Designing a minibinder against an MmcQ/YjbR family protein

The surface this binder covers is a patch of strands and loops, where lysines and an arginine surround a few exposed hydrophobic side chains. It belongs to an MmcQ/YjbR family DNA-binding protein from a Flavobacteriaceae bacterium, and the sequence shown may be one domain of it.

Target sequence: MSNEELLFTTIGMQIESGAKGNLFSKPCFKIDKKTYKCFFQNEMVFKLIGEMHSEALSLDGSQLFNPSGKNKPMRQWAKVPFDYKDLWVKFAKSSAKNIIK

Starting binder, 76 residues: SAIENPGLSPEAQMELLQDEFFDLMDELPDFQDQIEDLLEEFDEEFDDAKSDREKRRVIRRNLRRFRRFARRARNQ

Predicted structure:
Amino acid sequence: MSNEELLFTTIGMQIESGAKGNLFSKPCFKIDKKTYKCFFQNEMVFKLIGEMHSEALSLDGSQLFNPSGKNKPMRQWAKVPFDYKDLWVKFAKSSAKNIIK
Amino acid sequence: SAIENPGLSPEAQMELLQDEFFDLMDELPDFQDQIEDLLEEFDEEFDDAKSDREKRRVIRRNLRRFRRFARRARNQ
């Protein structure tokens, strides 16, 4: 298991009420059957809103989530490189909080 | 439609329906967040399905929901 995948899993296990699942066949974590983060191409993908969404996408190397690979990005989801792993917890907690409330 | 071709596996049908959602996002960018939310719901129902028969039922149900949504959105 890569360091990237280990961190993805560790963060998902830390967030209470979360459960493993799949979104577009990608490993993910869900709360109440709604996905808040995924693991794709060794990076974390977060469903975000507001300033957190803007911050995530401002990071160099971040991209909109393109699960099909056909340049069909999902605007609400930000894919964030491992270079910013120190921010992964913050983004994951924000995404999870949006589902809970 | 091609999505309802009984010669396709449920997974292949799912991929074709997903492509339709993405095409609609391109057509109706003002509705992109709503279309994304619908697609996520569809994928969750598909992931929860326990058999091919149930997966095909999910696809049929969500194809109807998608067509109704698209018709309403285009009439805005």
């Amino acid at each position: 298991m890569s360091n990237e995948e280990l961190l993805f899993t560790t963060i998902g296990m830390q967030i209470e009420s979360g459960a493993k699942g799949n979104l577009f066949s990608k490993p993910c974590f869900k709360i109440d059957k709604k996905t808040y983060k995924c693991f794709f191409q060794n990076e974390m993908v977060f469903k975000l809103i507001g300033e957190m969404h803007s911050e995530a996408l401002s990071l160099d190397g971040s991209q909109l989530f393109n699960p099909s690979g056909k340049n069909k990005p999902m605007r609400q989801w930000a894919k964030v490189p491992f270079d910013y792993k120190d921010l992964w917890v913050k983004f994951a907690k924000s995404s999870a909080k949006n589902i809970i409330k | 439609s091609a999505i309802e071709n009984p010669g396709l596996s449920p997974e292949a049908q799912m991929e074709l329906l997903q492509d339709e959602f993405f095409d609609l996002m391109d057509e109706l960018p003002d509705f992109q967040d709503q279309i994304e939310d619908l697609l996520e719901e569809f994928d969750e129902e598909f992931d929860d399905a326990k058999s091919d028969r149930e997966k095909r039922r999910v696809i049929r149900r969500n194809l109807r929901r998608f067509r109704r949504f698209a018709r309403r959105a285009r009439n805005q």

The binder lays its second helix across the patch, while its first helix reaches the loop carrying the target's Lys72. Nothing here is measured: the structures are predictions, and each outcome comes from comparing modelled interfaces. Every candidate changes the best design so far and is judged against it.

1. The first candidate changes glutamine 34 to glutamate, at a second-helix position with no lasting target contact. The change is predicted to be neutral. Glu34 makes no lasting contact either, so its charge probably has little to act on, and the starting design stays.

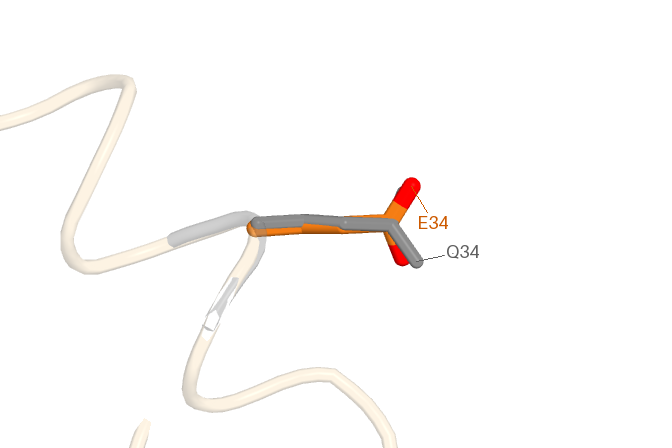
Glutamine 34 to glutamate, with no target residue near enough to draw; close-ups show old side chains in gray, new ones in orange and target residues in blue. Dashes in these pictures mark polar contacts in a single prediction; the text counts only contacts that most of the models share.

2. In the first helix, aspartate 26, which forms a salt bridge with the target's Lys72, changes to glutamate. The candidate ranks about the same and is not kept. Glu26 only grazes Lys72, suggesting that this bridge matters little, perhaps because the binder's Asp23 pairs with the same lysine.

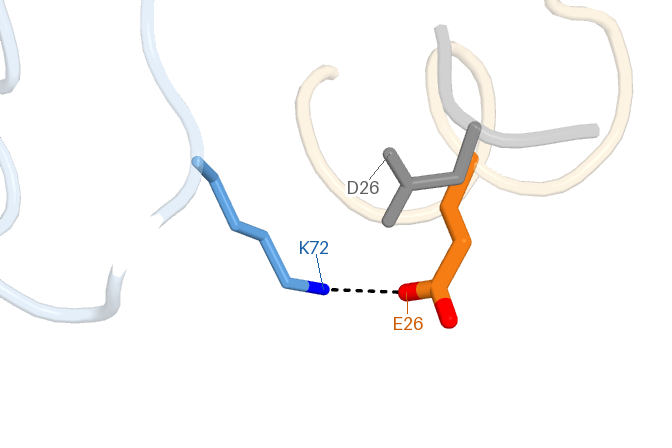
Aspartate 26 to glutamate, beside the target's Lys72.

3. Two second-helix changes come together: glutamate 36 to aspartate and leucine 39 to glutamate. Glu36 lies against the target's Met74 and Arg75 and hydrogen-bonds to the backbone of Arg75 and Gln76 and to the Gln76 side chain; Leu39 rests on the target's Phe24. The pair ranks worse and is dropped. The binder docks differently, with Asp36 at the target's Lys34, and Glu39 against Leu23 and Phe24 while pairing with Lys30. Either change could be responsible.

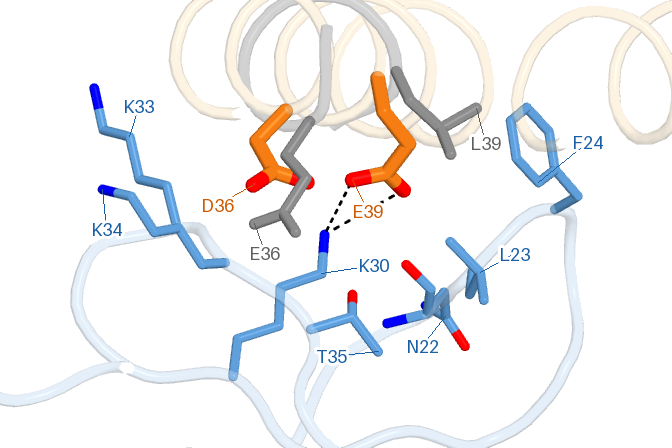
Glutamate 36 to aspartate and leucine 39 to glutamate, with the target's Leu23, Phe24, Lys30 and Lys34.

4. Aspartate 43 changes to lysine. This second-helix aspartate touches the target's Leu23 and Phe24 and hydrogen-bonds to the Phe24 backbone. The result is a far poorer predicted binder, and it is discarded. In a new docking arrangement, Lys43 meets the target's Phe24 and Ser25. A positive charge probably sits badly among so many target lysines.

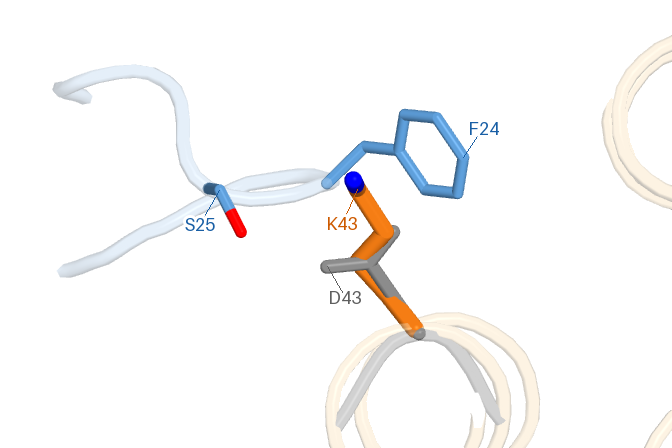
Aspartate 43 to lysine, near the target's Phe24 and Ser25.

5. This candidate combines aspartate 43 to leucine with glutamate 44 to aspartate. Asp43 sits on the target's Leu23 and Phe24, while Glu44 touches only its Lys34. Together they are predicted to stabilize the complex, and this becomes the best design so far. Leu43 gives up the backbone hydrogen bond but offers Leu23 and Phe24 a nonpolar partner. Asp44 pairs with the target's Lys30, lies against Lys33 and Lys34, and hydrogen-bonds to the backbone and side chain of Thr35. Elsewhere, the binder's Gln18 and Phe22 reach Phe24, and its Asp19 loses a salt bridge to the target's Lys70. Both changes look chemically suitable, but this comparison cannot divide the credit.

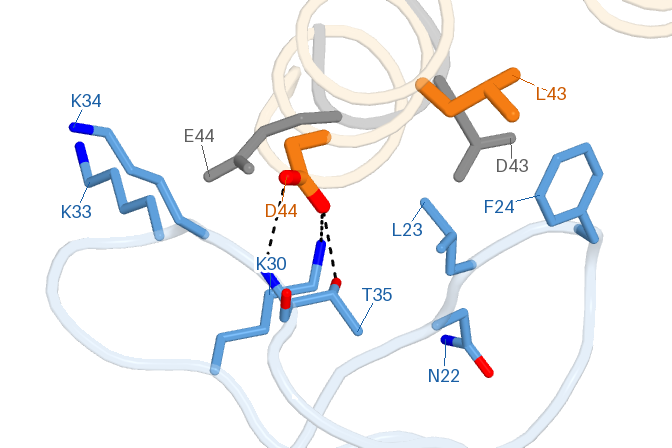
Aspartate 43 to leucine and glutamate 44 to aspartate, with the target's Leu23, Phe24, Lys30, Lys33, Lys34 and Thr35.

6. Aspartate 33 changes to phenylalanine, and glutamate 36 to arginine. In the second helix, Asp33 pairs with the target's Arg75 and contacts Gln76, while Glu36 grips the same loop. The combination is predicted to be deleterious and is set aside. The binder relocates, putting both new side chains on the target's Phe24, with Arg36 also at Pro67 and Ser68. Losing both acids likely releases the Arg75 loop, though their separate effects are unknown.

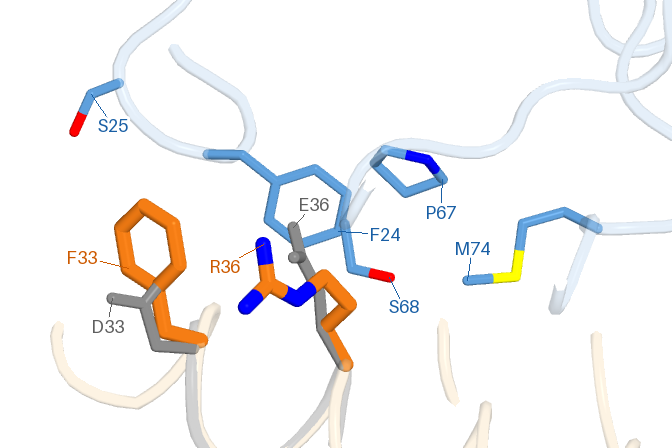
Aspartate 33 to phenylalanine and glutamate 36 to arginine, near the target's Phe24, Pro67 and Ser68.

7. Glutamate 36, hydrogen-bonded to the target's Arg75 and Gln76, changes to lysine. This candidate ranks far worse and is not kept. The prediction finds no reliable placement for the binder, so there are no new contacts to read. Lysine presumably cannot replace a hydrogen-bond acceptor, and it would bring positive charge toward Arg75.

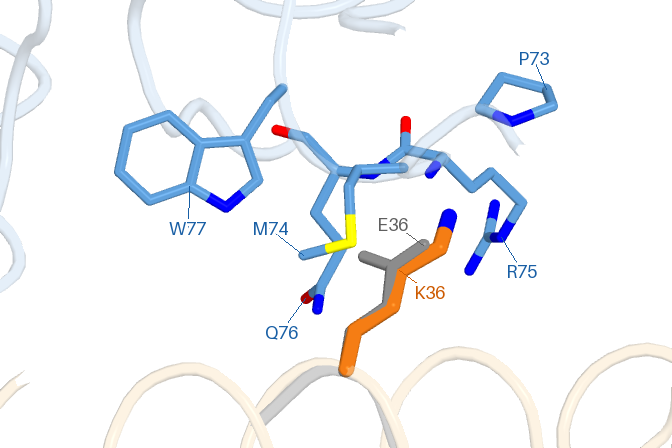
Glutamate 36 to lysine, with the designs superimposed beside the target's Met74, Arg75 and Gln76.

8. Aspartate 44, which engages the target's Lys30, Lys33, Lys34 and Thr35, changes back to glutamate. The reversal gives a poorer predicted binder, so Asp44 stays. Glu44 keeps the salt bridge and hydrogen bonds, trading Lys33 for a contact with the target's Leu23. Such similar contacts explain little, but the comparison does show that the shorter acid is favored alongside Leu43.

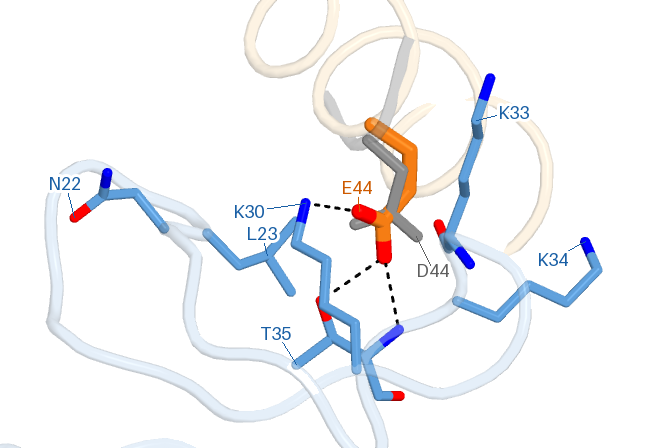
Aspartate 44 to glutamate, among the target's Leu23, Lys30, Lys33, Lys34 and Thr35.

9. Further along the second helix, aspartate 47 changes to serine. Asp47 pairs with the target's Lys30, touches Asn22 and hydrogen-bonds to its backbone. The change is predicted to destabilize the complex greatly and is dropped. Ser47 manages only a hydrogen bond to Lys30, while the binder's Asp44 loses the target's Lys34 and its Asp48 loses Lys33. The carboxylate appears to secure this whole end of the interface.

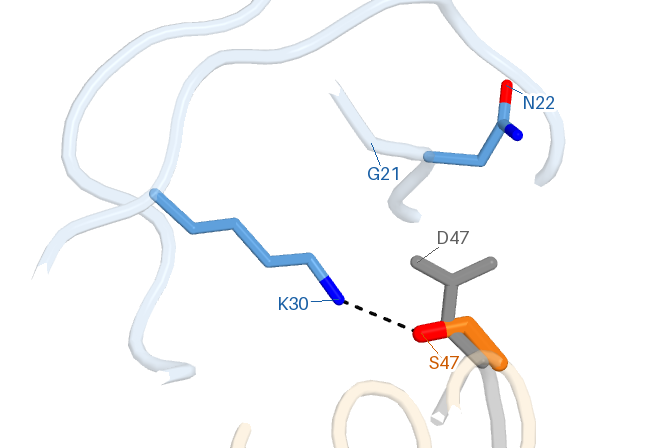
Aspartate 47 to serine, with the target's Gly21, Asn22 and Lys30.

10. Glutamate 36, lying along the target's Met74, Arg75 and Gln76, changes to leucine. The predicted effect is strongly deleterious, and Glu36 stays. No dependable complex emerges. Leucine might suit Met74, but it cannot hydrogen-bond to the loop, which suggests that nonpolar contact is not enough here.

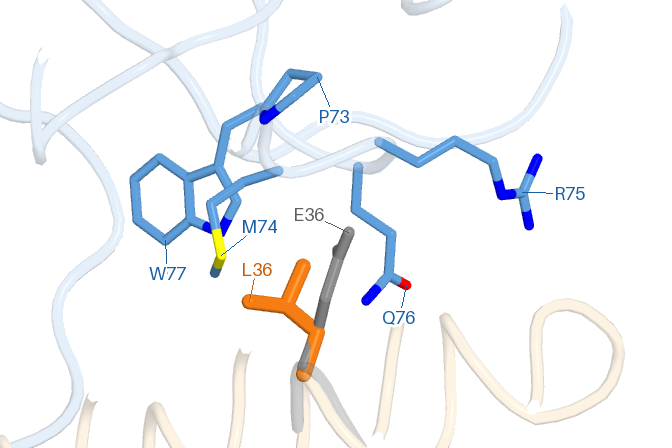
Glutamate 36 to leucine, with the designs superimposed beside the target's Met74, Arg75 and Gln76.

11. Glutamine 32 changes to isoleucine. This second-helix glutamine hydrogen-bonds to the backbone of the target's Pro73 and leans on Arg75. The ranking hardly moves, and the change is not adopted. Ile32 still leans on Arg75, so the lost hydrogen bond seems dispensable, as does a packing contact that the binder's Glu36 loses with the target's Gln76.

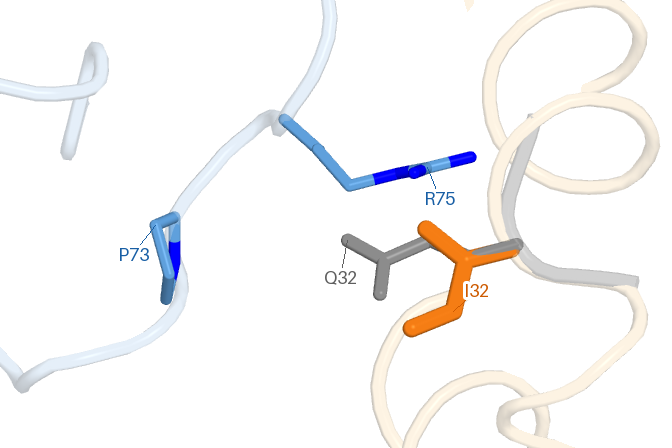
Glutamine 32 to isoleucine, next to the target's Pro73 and Arg75.

12. Phenylalanine 22 changes to methionine, and glutamine 32 to methionine. From the first helix, Phe22 touches the target's Phe24, Lys72 and Met74; Gln32 meets Pro73 and Arg75. The candidate ranks far worse and is discarded. Met22 retains only Lys72, and Met32 only Arg75. The binder slips, and its Leu39, Leu43 and Asp44 lose the target's Phe24, Leu23 and Lys34, respectively. Since position 32 tolerates isoleucine, the missing aromatic ring is the likelier cause, though it is not tested alone.

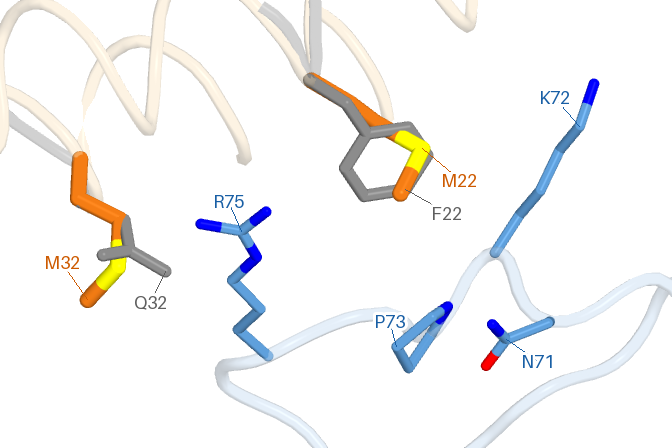
Phenylalanine 22 to methionine and glutamine 32 to methionine, with the target's Lys72, Pro73 and Arg75.

13. This candidate pairs glutamate 36 to tryptophan with aspartate 47 to threonine. Glu36 holds the target's Arg75 loop, and Asp47 holds its Asn22 and Lys30. A far poorer predicted binder results, and neither change is kept. The binder's position is too uncertain to assign contacts. Both sites are sensitive to single changes, so losing either acid could account for this.

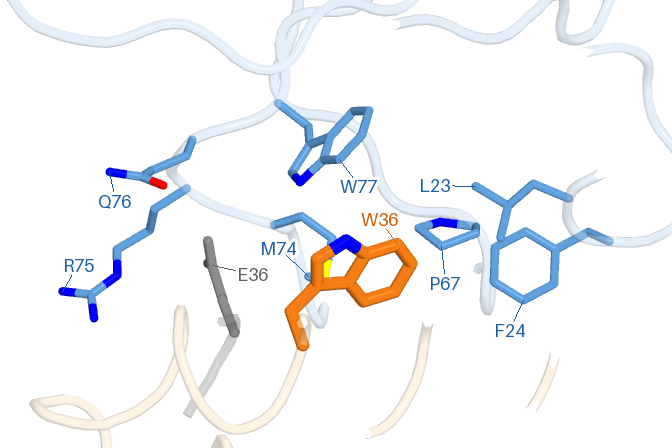
Glutamate 36 to tryptophan, near the target's Phe24, Met74, Arg75, Gln76 and Trp77.

14. Aspartate 47, the partner of the target's Asn22 and Lys30, changes to proline. This is predicted to destabilize the complex, so Asp47 remains. Pro47 just brushes Asn22. The binder's Asp44 gains a backbone hydrogen bond with Lys30, but its Glu36, Leu43 and Asp48 lose packing against the target's Gln76, Leu23 and Lys33, respectively. The missing carboxylate is again the likely cause. Proline can also distort a helix, and the contacts do not clearly explain why it costs less than serine.

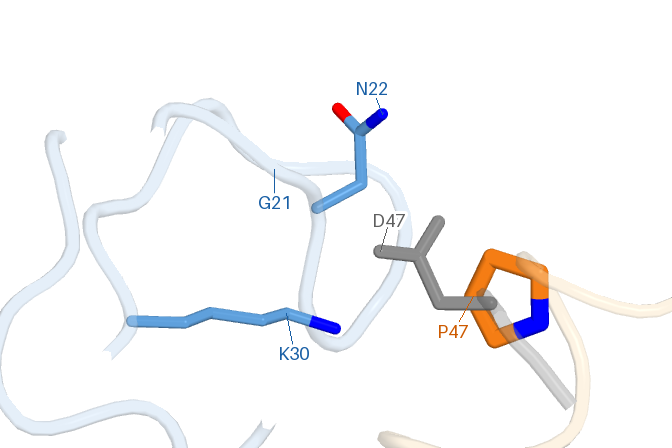
Aspartate 47 to proline, with the target's Gly21, Asn22 and Lys30.

15. In the middle of the second helix, glutamate 40 changes to valine. Glu40 lies against the target's Lys47, Met74 and Trp77, with a salt bridge to Lys47 and a hydrogen bond to Trp77. The change is predicted to be beneficial, making this the best design so far. Val40 nestles against the target's Leu23 and Trp77. A compact nonpolar group probably suits this spot better than a partly buried charge, and the binder's Asp37 still pairs with Lys47.

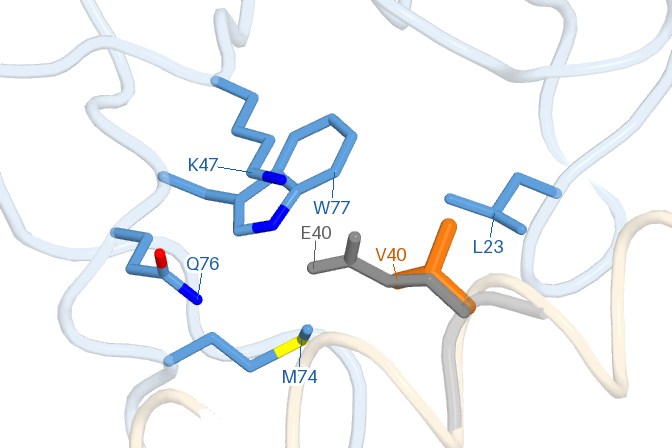
Glutamate 40 to valine, among the target's Leu23, Lys47, Met74 and Trp77.

16. Glutamate 36, with its hydrogen bonds to the target's Arg75 and Gln76, changes to aspartate, now by itself. The candidate ranks far worse and is dropped. Asp36 touches Gln76, pairs with the target's Lys47 and hydrogen-bonds to Trp77, leaving the loop backbone behind. As the binder shifts, its Glu15, Gln18 and Asp19 gather at the target's Lys72, while Gln18 and Phe22 leave Phe24 and Phe22 also leaves Met74. The charge is unchanged, so glutamate's extra reach appears to matter.

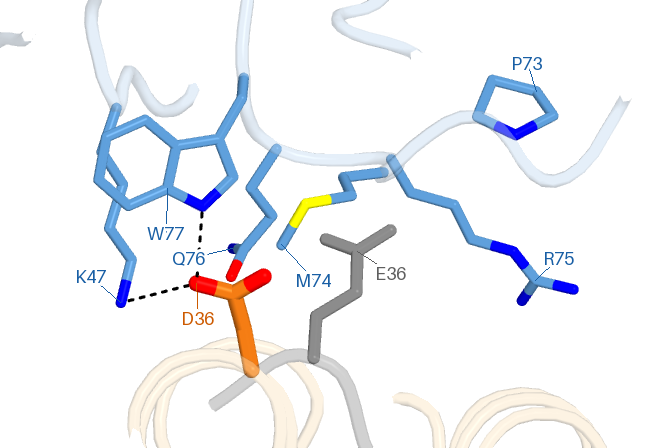
Glutamate 36 to aspartate, with the target's Lys47, Arg75, Gln76 and Trp77.

The best design overall is candidate 15, carrying aspartate 43 to leucine, glutamate 44 to aspartate and glutamate 40 to valine. It ranks far better than the start, and its interface is confidently predicted.

Final binder: SAIENPGLSPEAQMELLQDEFFDLMDELPDFQDQIEDLLVEFLDEFDDAKSDREKRRVIRRNLRRFRRFARRARNQ

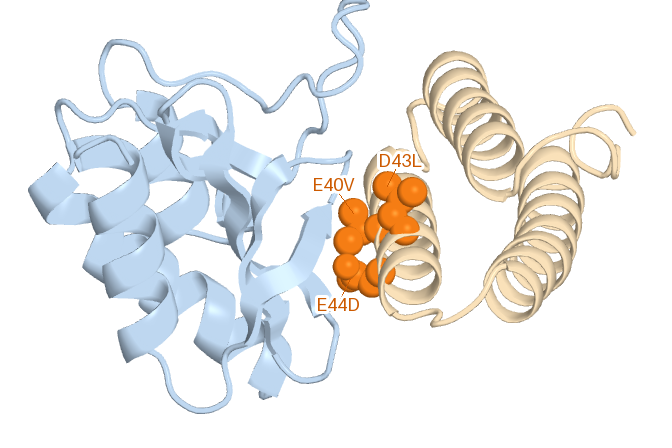
The final complex, with the target in pale blue, the binder in pale orange and the side chains that differ from the start as orange spheres.

For this target, the predictions favor a nonpolar center flanked by precisely placed acids. The binder's Val40, Leu43, Leu39 and Phe22 cover the target's Leu23, Phe24, Met74 and Trp77, although only the valine's contribution is tested alone. On one side, the binder needs glutamate at 36 to hold the backbone of the target's Arg75 and Gln76, with its Asp33 and Asp37 forming salt bridges nearby. On the other, aspartate is favored at binder positions 44 and 47, facing the target's Lys30, Thr35 and Asn22. Binder positions 26, 32 and 34 tolerate the single changes tried. The predictions argue against lysine at 36 or 43, against shortening Glu36 or lengthening Asp44, and against removing the charge at 36 or 47.